Edits to a minibinder against a Leptospira restriction endonuclease domain-containing protein

Target sequence: MDKAHKFKNTLERYIHYRGIDIVLHLKDGKSIELDKNRQMTDDVVIGNLATGVVRIPIADIQSADFFAA

Starting binder: SEPLFNLDLNAGLFGFFSKDKSADENFRLMINFFKKYIDSIESPKERLEALASLEDEKDYFRSEGYVSESTKKKYEKLAKEVRQ

The predicted pose of the binder on its target:
């Protein structure tokens, strides 16, 4: 199983779990804290930030941190 | 505060990023998290899928070296409960 496929599948599972907070770390060094209404579809993470809706291609993501909510 | 665990594109799923925890400690924390997560799931199919994700990470921690007998028993207890 290739690493990108495993990464996507694992991330998708946790995106929908409301018992955790998620911070994405992008390949460009940027970090994005996701809201509880976050979604994932068509290889894109959708978040609702104070600044508006963001669409983050999975290909742009290096890692994710998961926190107790 | 520190994360419960991290998912990295290259390295996969970890416990805390703290260098102070062994692979065995991190896997034990992951089992605890997965138990809480799976206990919240009603669908048998989704419960089995969650267990499969944990099983992939069990193999990762085993390839990284030491996993204690108590940690193995902890994993096996959870797996038995989910598969019933």
């Amino acid at each position: 199983m290739d690493k990108a496929h495993k990464f996507k599948n694992t991330l998708e599972r946790y995106i929908h779990y409301r018992g955790i907070d998620i911070v994405l770390h992008l390949k460009d060094g940027k970090s994005i804290e996701l809201d509880k209404n976050r979604q994932m579809t068509d290889d894109v993470v959708i978040g609702n930030l104070a600044t508006g809706v963001v669409r983050i291609p999975i290909a742009d993501i290096q890692s994710a941190d998961f926190f107790a909510a | 505060s520190e994360p419960l665990f991290n998912l990295d594109l290259n390295a996969g799923l970890f416990g805390f990023f703290s260098k102070d925890k062994s692979a065995d400690e991190n896997f034990r924390l992951m089992i605890n998290f997965f138990k809480k997560y799976i206990d919240s799931i009603e669908s048998p199919k989704e419960r089995l899928e969650a267990l499969a994700s944990l099983e992939d990470e069990k193999d990762y921690f085993r390839s990284e070296g030491y996993v204690s007998e108590s940690t193995k028993k902890k994993y096996e207890k959870l797996a038995k409960e989910v598969r019933q």

All structures and binding effects here were computed rather than measured, and could be mistaken.

1. Entry for the F5->Q, L9->Y, N10->Q, F17->L mutant. Predicted verdict: impaired binder. In the starting design, F5 on the binder's first strand lay against target Y14 and F66, while loop residues L9 and N10 hydrogen-bonded to target Q62 and K3. F17 made no lasting contact. The mutant could not be placed reliably, though polar glutamine plausibly suited the aromatic patch poorly.

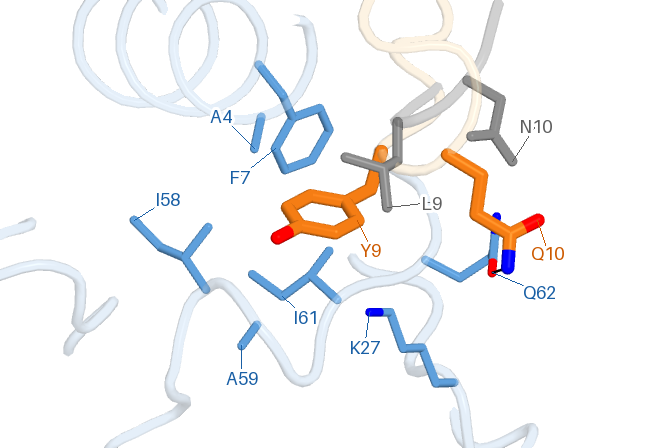
L9->Y and N10->Q near target F7, I61 and Q62, with old side chains gray, new ones orange and target residues blue. Here and below, any dashes link polar atoms that lie close in one sampled model; a bond that most other predictions lack is treated as absent in the text.

2. What F5->K and D8->F did to predicted binding was weaken it. These first-strand edits put a charge where F5 had met the target's aromatic rings, and a bulky ring where D8 had touched target S63. No dependable arrangement emerged to show which mattered.

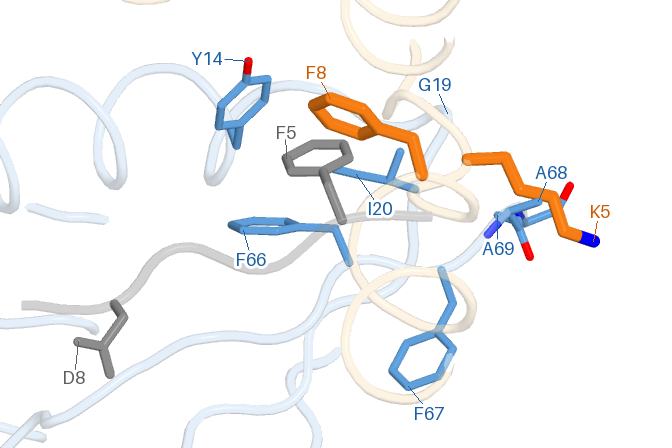
F5->K and D8->F, with the mutant laid onto the earlier design's pose, and target Y14, I20 and F66.

3. When N6->R and A52->E were applied, the hold on the target was predicted to strengthen, and this mutant became the incumbent. First-strand N6 had hydrogen-bonded to target A64 and D65; the longer, positive arginine rested against S63 and formed a salt bridge with D65. Position 52, in the binder's second helix, stayed out of steady contact, although nearby E49 gained a salt bridge to target R13. Charge pairing probably helped, but neither edit was tested alone.

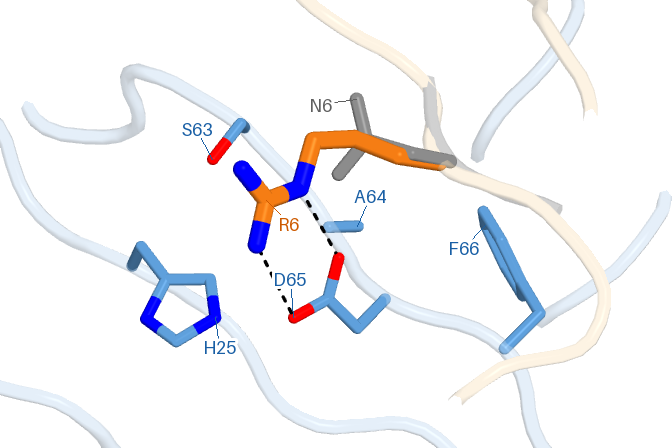
N6->R with target S63, A64 and D65.

4. The A11->G, S53->D mutant's predicted affinity rose above the incumbent's, and both edits were kept. Neither position had engaged the target steadily. D53, on the second helix, now formed a salt bridge with target R13 and a hydrogen bond with Y14, partners well suited to a carboxylate. G11, on the second strand, only grazed target K6 and F7. The gain came despite binder L9 losing its backbone bond to target Q62.

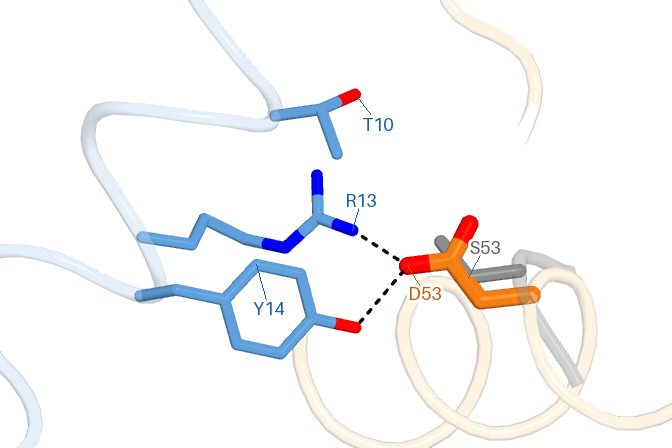
S53->D with target T10, R13 and Y14.

5. Entry for the L7->M, D8->Q mutant. Predicted verdict: severely impaired binder. First-strand M7 kept leucine's contacts with target F7, T10, L11 and F66 and its backbone bond to A64, and Q8 remained as peripheral as D8. Binder L9 slipped off target Q62, but that hardly explained so large a drop. Branched leucine may have filled this largely hydrophobic site better than flexible methionine.

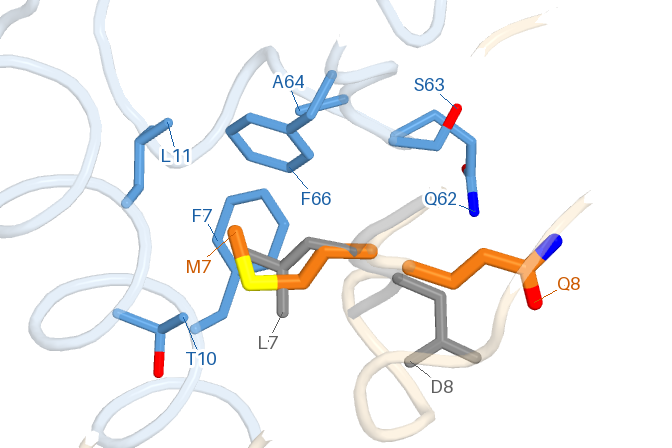
L7->M and D8->Q with target F7, T10, L11, S63 and F66.

6. What P3->S, L7->M, L9->F and D53->E did to predicted binding was weaken it greatly. Together they altered the proline lying against target D65 and F67, the leucine in the hydrophobic site, the loop beside target Q62 and the acid paired with target R13. With the complex left uncertain, no single cause could be assigned.

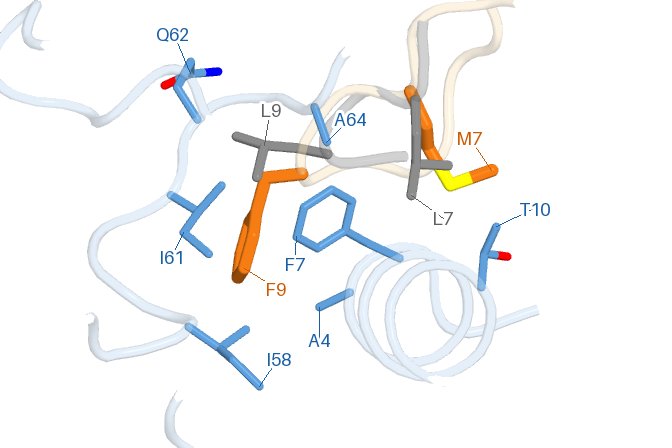
L7->M and L9->F with target F7, T10, I61 and Q62.

7. When F5->S and S40->K were applied, binding was predicted to weaken sharply, and the mutant found no convincing position. F5 had covered target Y14, I20 and F66, a nonpolar surface that small, polar serine would probably leave bare. S40, on the binder's first helix, had only brushed target Y17, but a penalty from lysine could not be excluded.

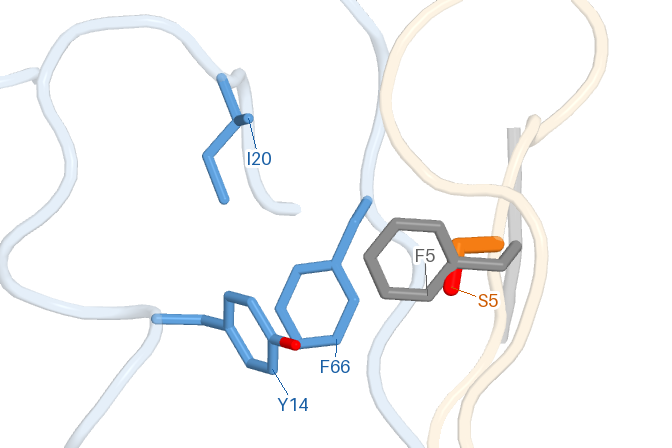
F5->S with target Y14, I20 and F66.

8. The E2->W, L4->V mutant's predicted affinity sank far below the incumbent's. At the start of the first strand, W2 skimmed target F67 much as E2 had. V4 kept the backbone bond to target F66 and added contact with F67 and A68. These contacts did not account for the loss.

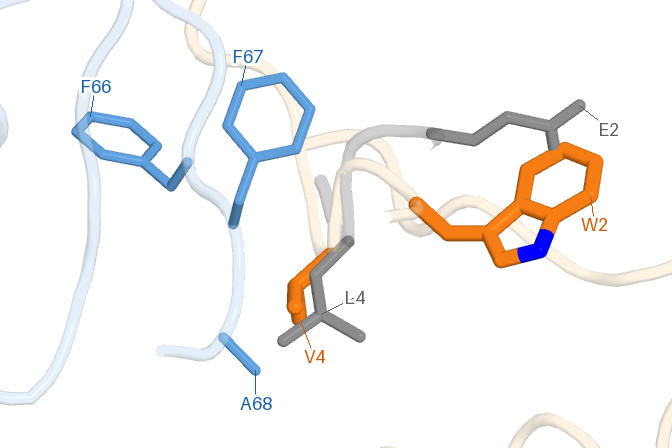
L4->V and E2->W with target F66, F67 and A68.

9. Entry for the E2->I, P3->N mutant. Predicted verdict: impaired binder. I2 extended the strand pairing with a backbone bond to target A68, and binder L4 gained contact with target F67 and A68. N3 still touched target F67 but lacked proline's contact with D65. More strand pairing was thus no guarantee of improvement, and the cause of the decline remained unclear.

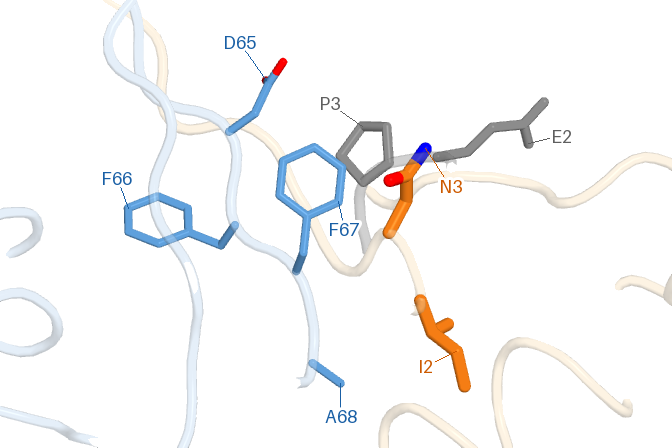
P3->N and E2->I with target D65, F67 and A68.

10. What P3->Y and L7->Y did to predicted binding was weaken it severely. No trustworthy complex was obtained. Both edits put large rings on the first strand, and the site among target F7, T10, L11 and F66 that had held leucine may have lacked room for tyrosine or a partner for its hydroxyl.

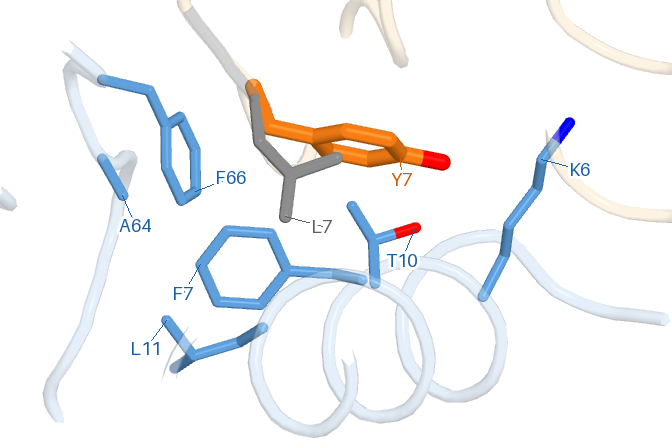
L7->Y with target F7, T10, L11 and F66.

11. When F5->M was applied alone, binding was predicted to strengthen, giving a new incumbent. Methionine kept the contacts with target Y14 and F66 and the backbone bond to F66, though it no longer reached I20. Binder L9 regained its backbone bond to target Q62, and binder L13 met target F66. The position evidently did not require a ring, and a pliable nonpolar chain may have let its neighbors settle.

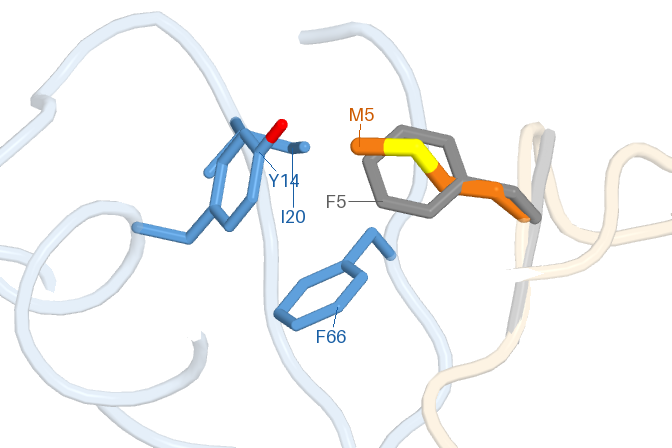
F5->M with target Y14, I20 and F66.

12. The D8->V, S40->F mutant's predicted affinity fell far below the incumbent's. D8 had sat loosely by target F7, Q62 and S63, while S40 on the first helix rested against target Y17. Phenylalanine may have crowded that tyrosine, but the mutant's placement was too uncertain to tell.

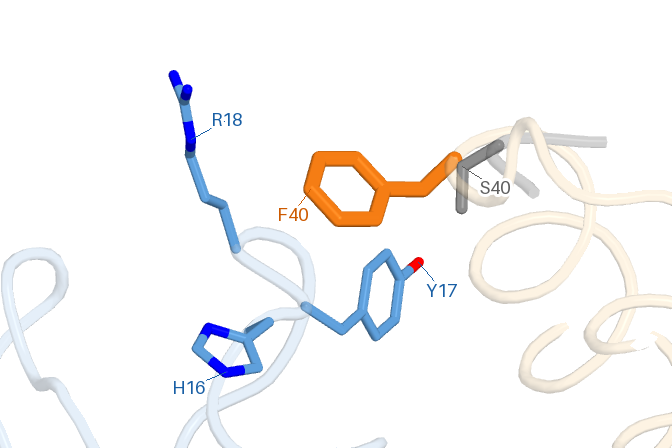
S40->F with target H16, Y17 and R18.

13. Entry for the L4->W, R6->Y mutant. Predicted verdict: greatly impaired binder. It lacked a credible binding geometry. Tyrosine could not replace the salt bridge from R6 to target D65, and tryptophan added bulk where the first strand paired with target F66. Either could have unsettled the strand.

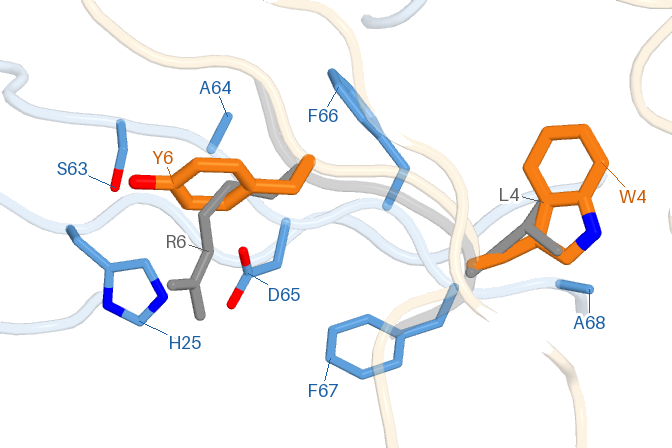
L4->W and R6->Y with target D65, F66, F67 and A68.

14. What L9->K did to predicted binding was leave it about as it was, so the incumbent kept its leucine. Lysine preserved this loop position's backbone bond to target Q62 and also leaned against that residue. The main chain seemed to matter more here than a hydrophobic side chain.

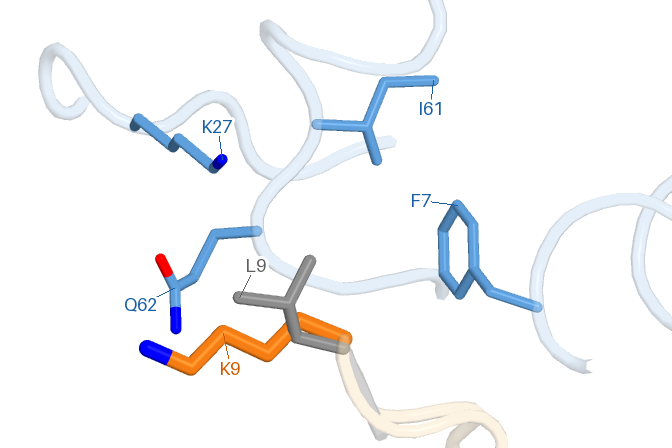
L9->K with target F7, K27, I61 and Q62.

15. When E2->I and Y37->F were applied, binding was predicted to strengthen, and both edits were carried forward. On the first helix, Y37 had hydrogen-bonded to target R13 and lain against Y14 and Y17. F37 gave up that bond and nestled against R13, Y14 and Y17 alike, suggesting that the ring mattered more than the hydroxyl. I2, like E2, only skimmed target F67, but its share of the gain was not isolated.

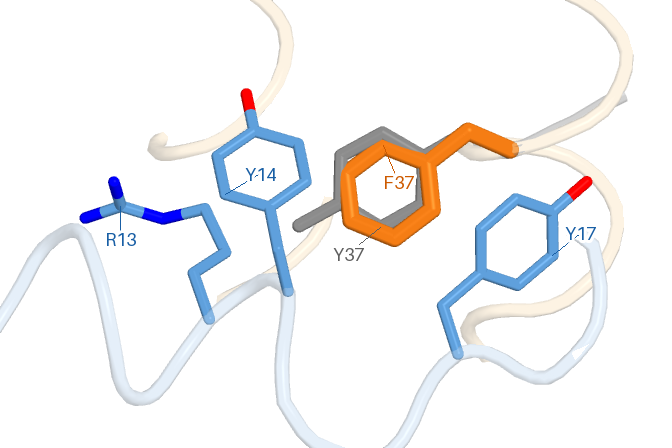
Y37->F with target R13, Y14 and Y17.

16. The M5->K, R6->N mutant's predicted affinity dropped far below the incumbent's, and no reliable complex formed in the model. Lysine brought a charge to the nonpolar patch at target Y14 and F66, while restoring asparagine removed the charge that had paired with target D65. Both changes probably worked against the first strand.

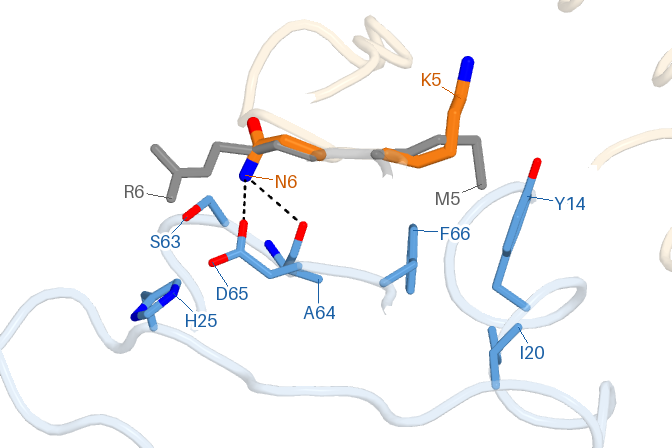
M5->K and R6->N with target Y14, D65 and F66.

17. Entry for the P3->K, M5->F, D56->E, E64->V mutant. Predicted verdict: improved binder, adopted as the incumbent. On the second helix, E56 formed a salt bridge with target K6 that the shorter aspartate had not, while position 64 remained out of steady contact. K3 kept proline's contact with target F67 but not D65, and F5 met the same partners as methionine. Binder I2 gained a backbone bond to target A68 and L4 reached I20 and F67, while binder L13 left target Y14 and F66. The bridge plausibly helped; the combined result did not show that phenylalanine itself beat methionine.

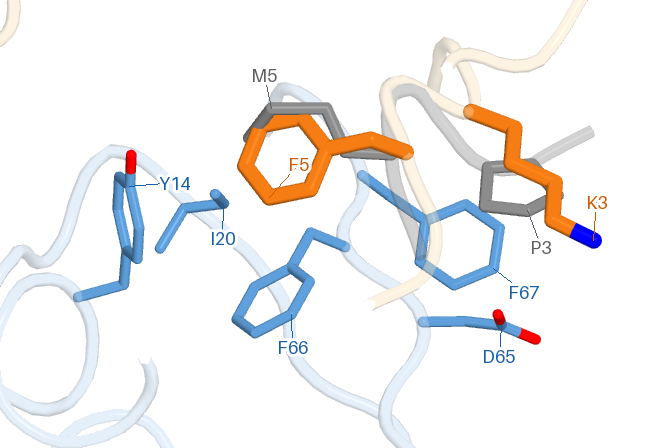
M5->F and P3->K with target Y14, D65, F66 and F67.

18. What K3->H, R6->Y, L7->N and D53->Q did to predicted binding was weaken it drastically. Besides changing the residue on target F67, they removed the charges paired with target D65 and R13 and put a polar amide into leucine's hydrophobic site. The mutant's position could not be established, and several edits may have contributed.

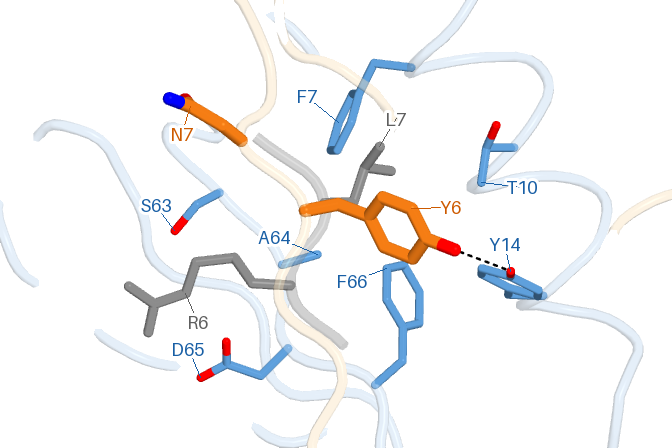
R6->Y and L7->N with target F7, T10, D65 and F66.

19. When F5->Y and G11->W were applied, binding was predicted to weaken greatly. Y5 held on to target F66 but lost Y14, perhaps because its hydroxyl fitted poorly. G11 had by now acquired a backbone hydrogen bond to target K6, whereas W11 made no steady contact. Binder L4 also lost target I20 and F67, and binder N10 lost target K3. New contacts from binder L9 and L13 apparently did not compensate.

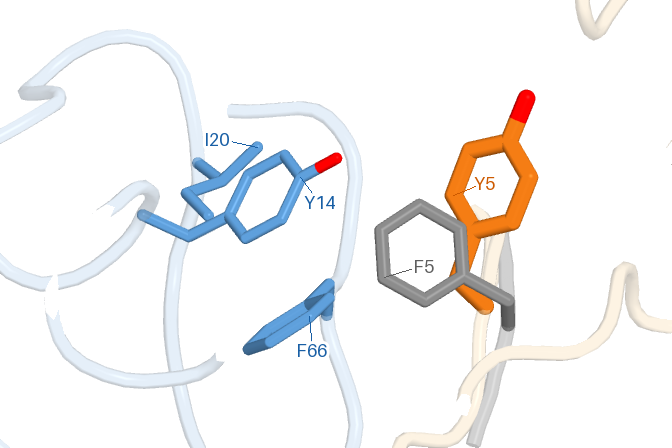
F5->Y with target Y14, I20 and F66.

The best design overall was mutant 17, which had a confidently modelled interface and was predicted to bind far better than the starting design. It carried E2->I, P3->K, N6->R, A11->G, Y37->F, A52->E, S53->D, D56->E and E64->V.

Final binder: SIKLFRLDLNGGLFGFFSKDKSADENFRLMINFFKKFIDSIESPKERLEALEDLEEEKDYFRSVGYVSESTKKKYEKLAKEVRQ

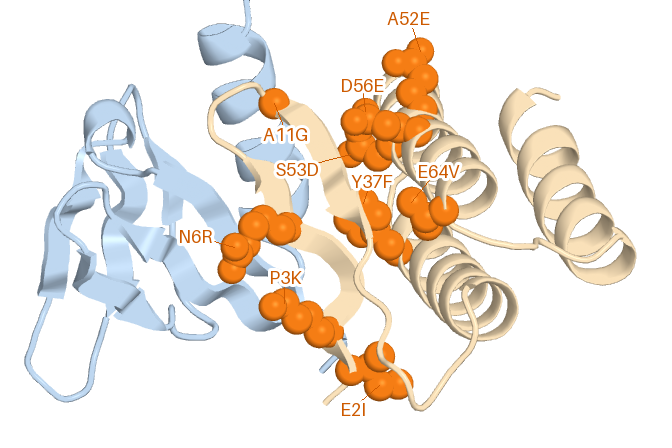
The whole final complex, with the target pale blue, the binder pale orange and side chains that differ from the start as orange spheres.

The predictions favored a binder whose first strand and following loop paired, backbone to backbone, with target A68, F66, A64 and Q62. Along that strand they favored nonpolar phenylalanine or methionine at position 5 against target Y14 and F66, arginine at 6 opposite target D65, and leucine at 7 among target F7, T10, L11 and F66. Position 9 accepted leucine or lysine, and glycine at 11 lay close to target K6.

On the binder's helices, the favored design set aromatic F33, F34 and F37 over the surface formed by target Y14, Y17 and I20. Acids at binder positions 49 and 53 paired with target R13, and glutamate at 56 reached target K6.

The predictions argued against polar or charged residues at position 5, replacing L7, removing the charge at 6 or 53, and adding bulky rings at 4, 8, 9, 11 or 40. These warnings came from mutants with several edits, so they applied more firmly to those combinations than to any one substitution.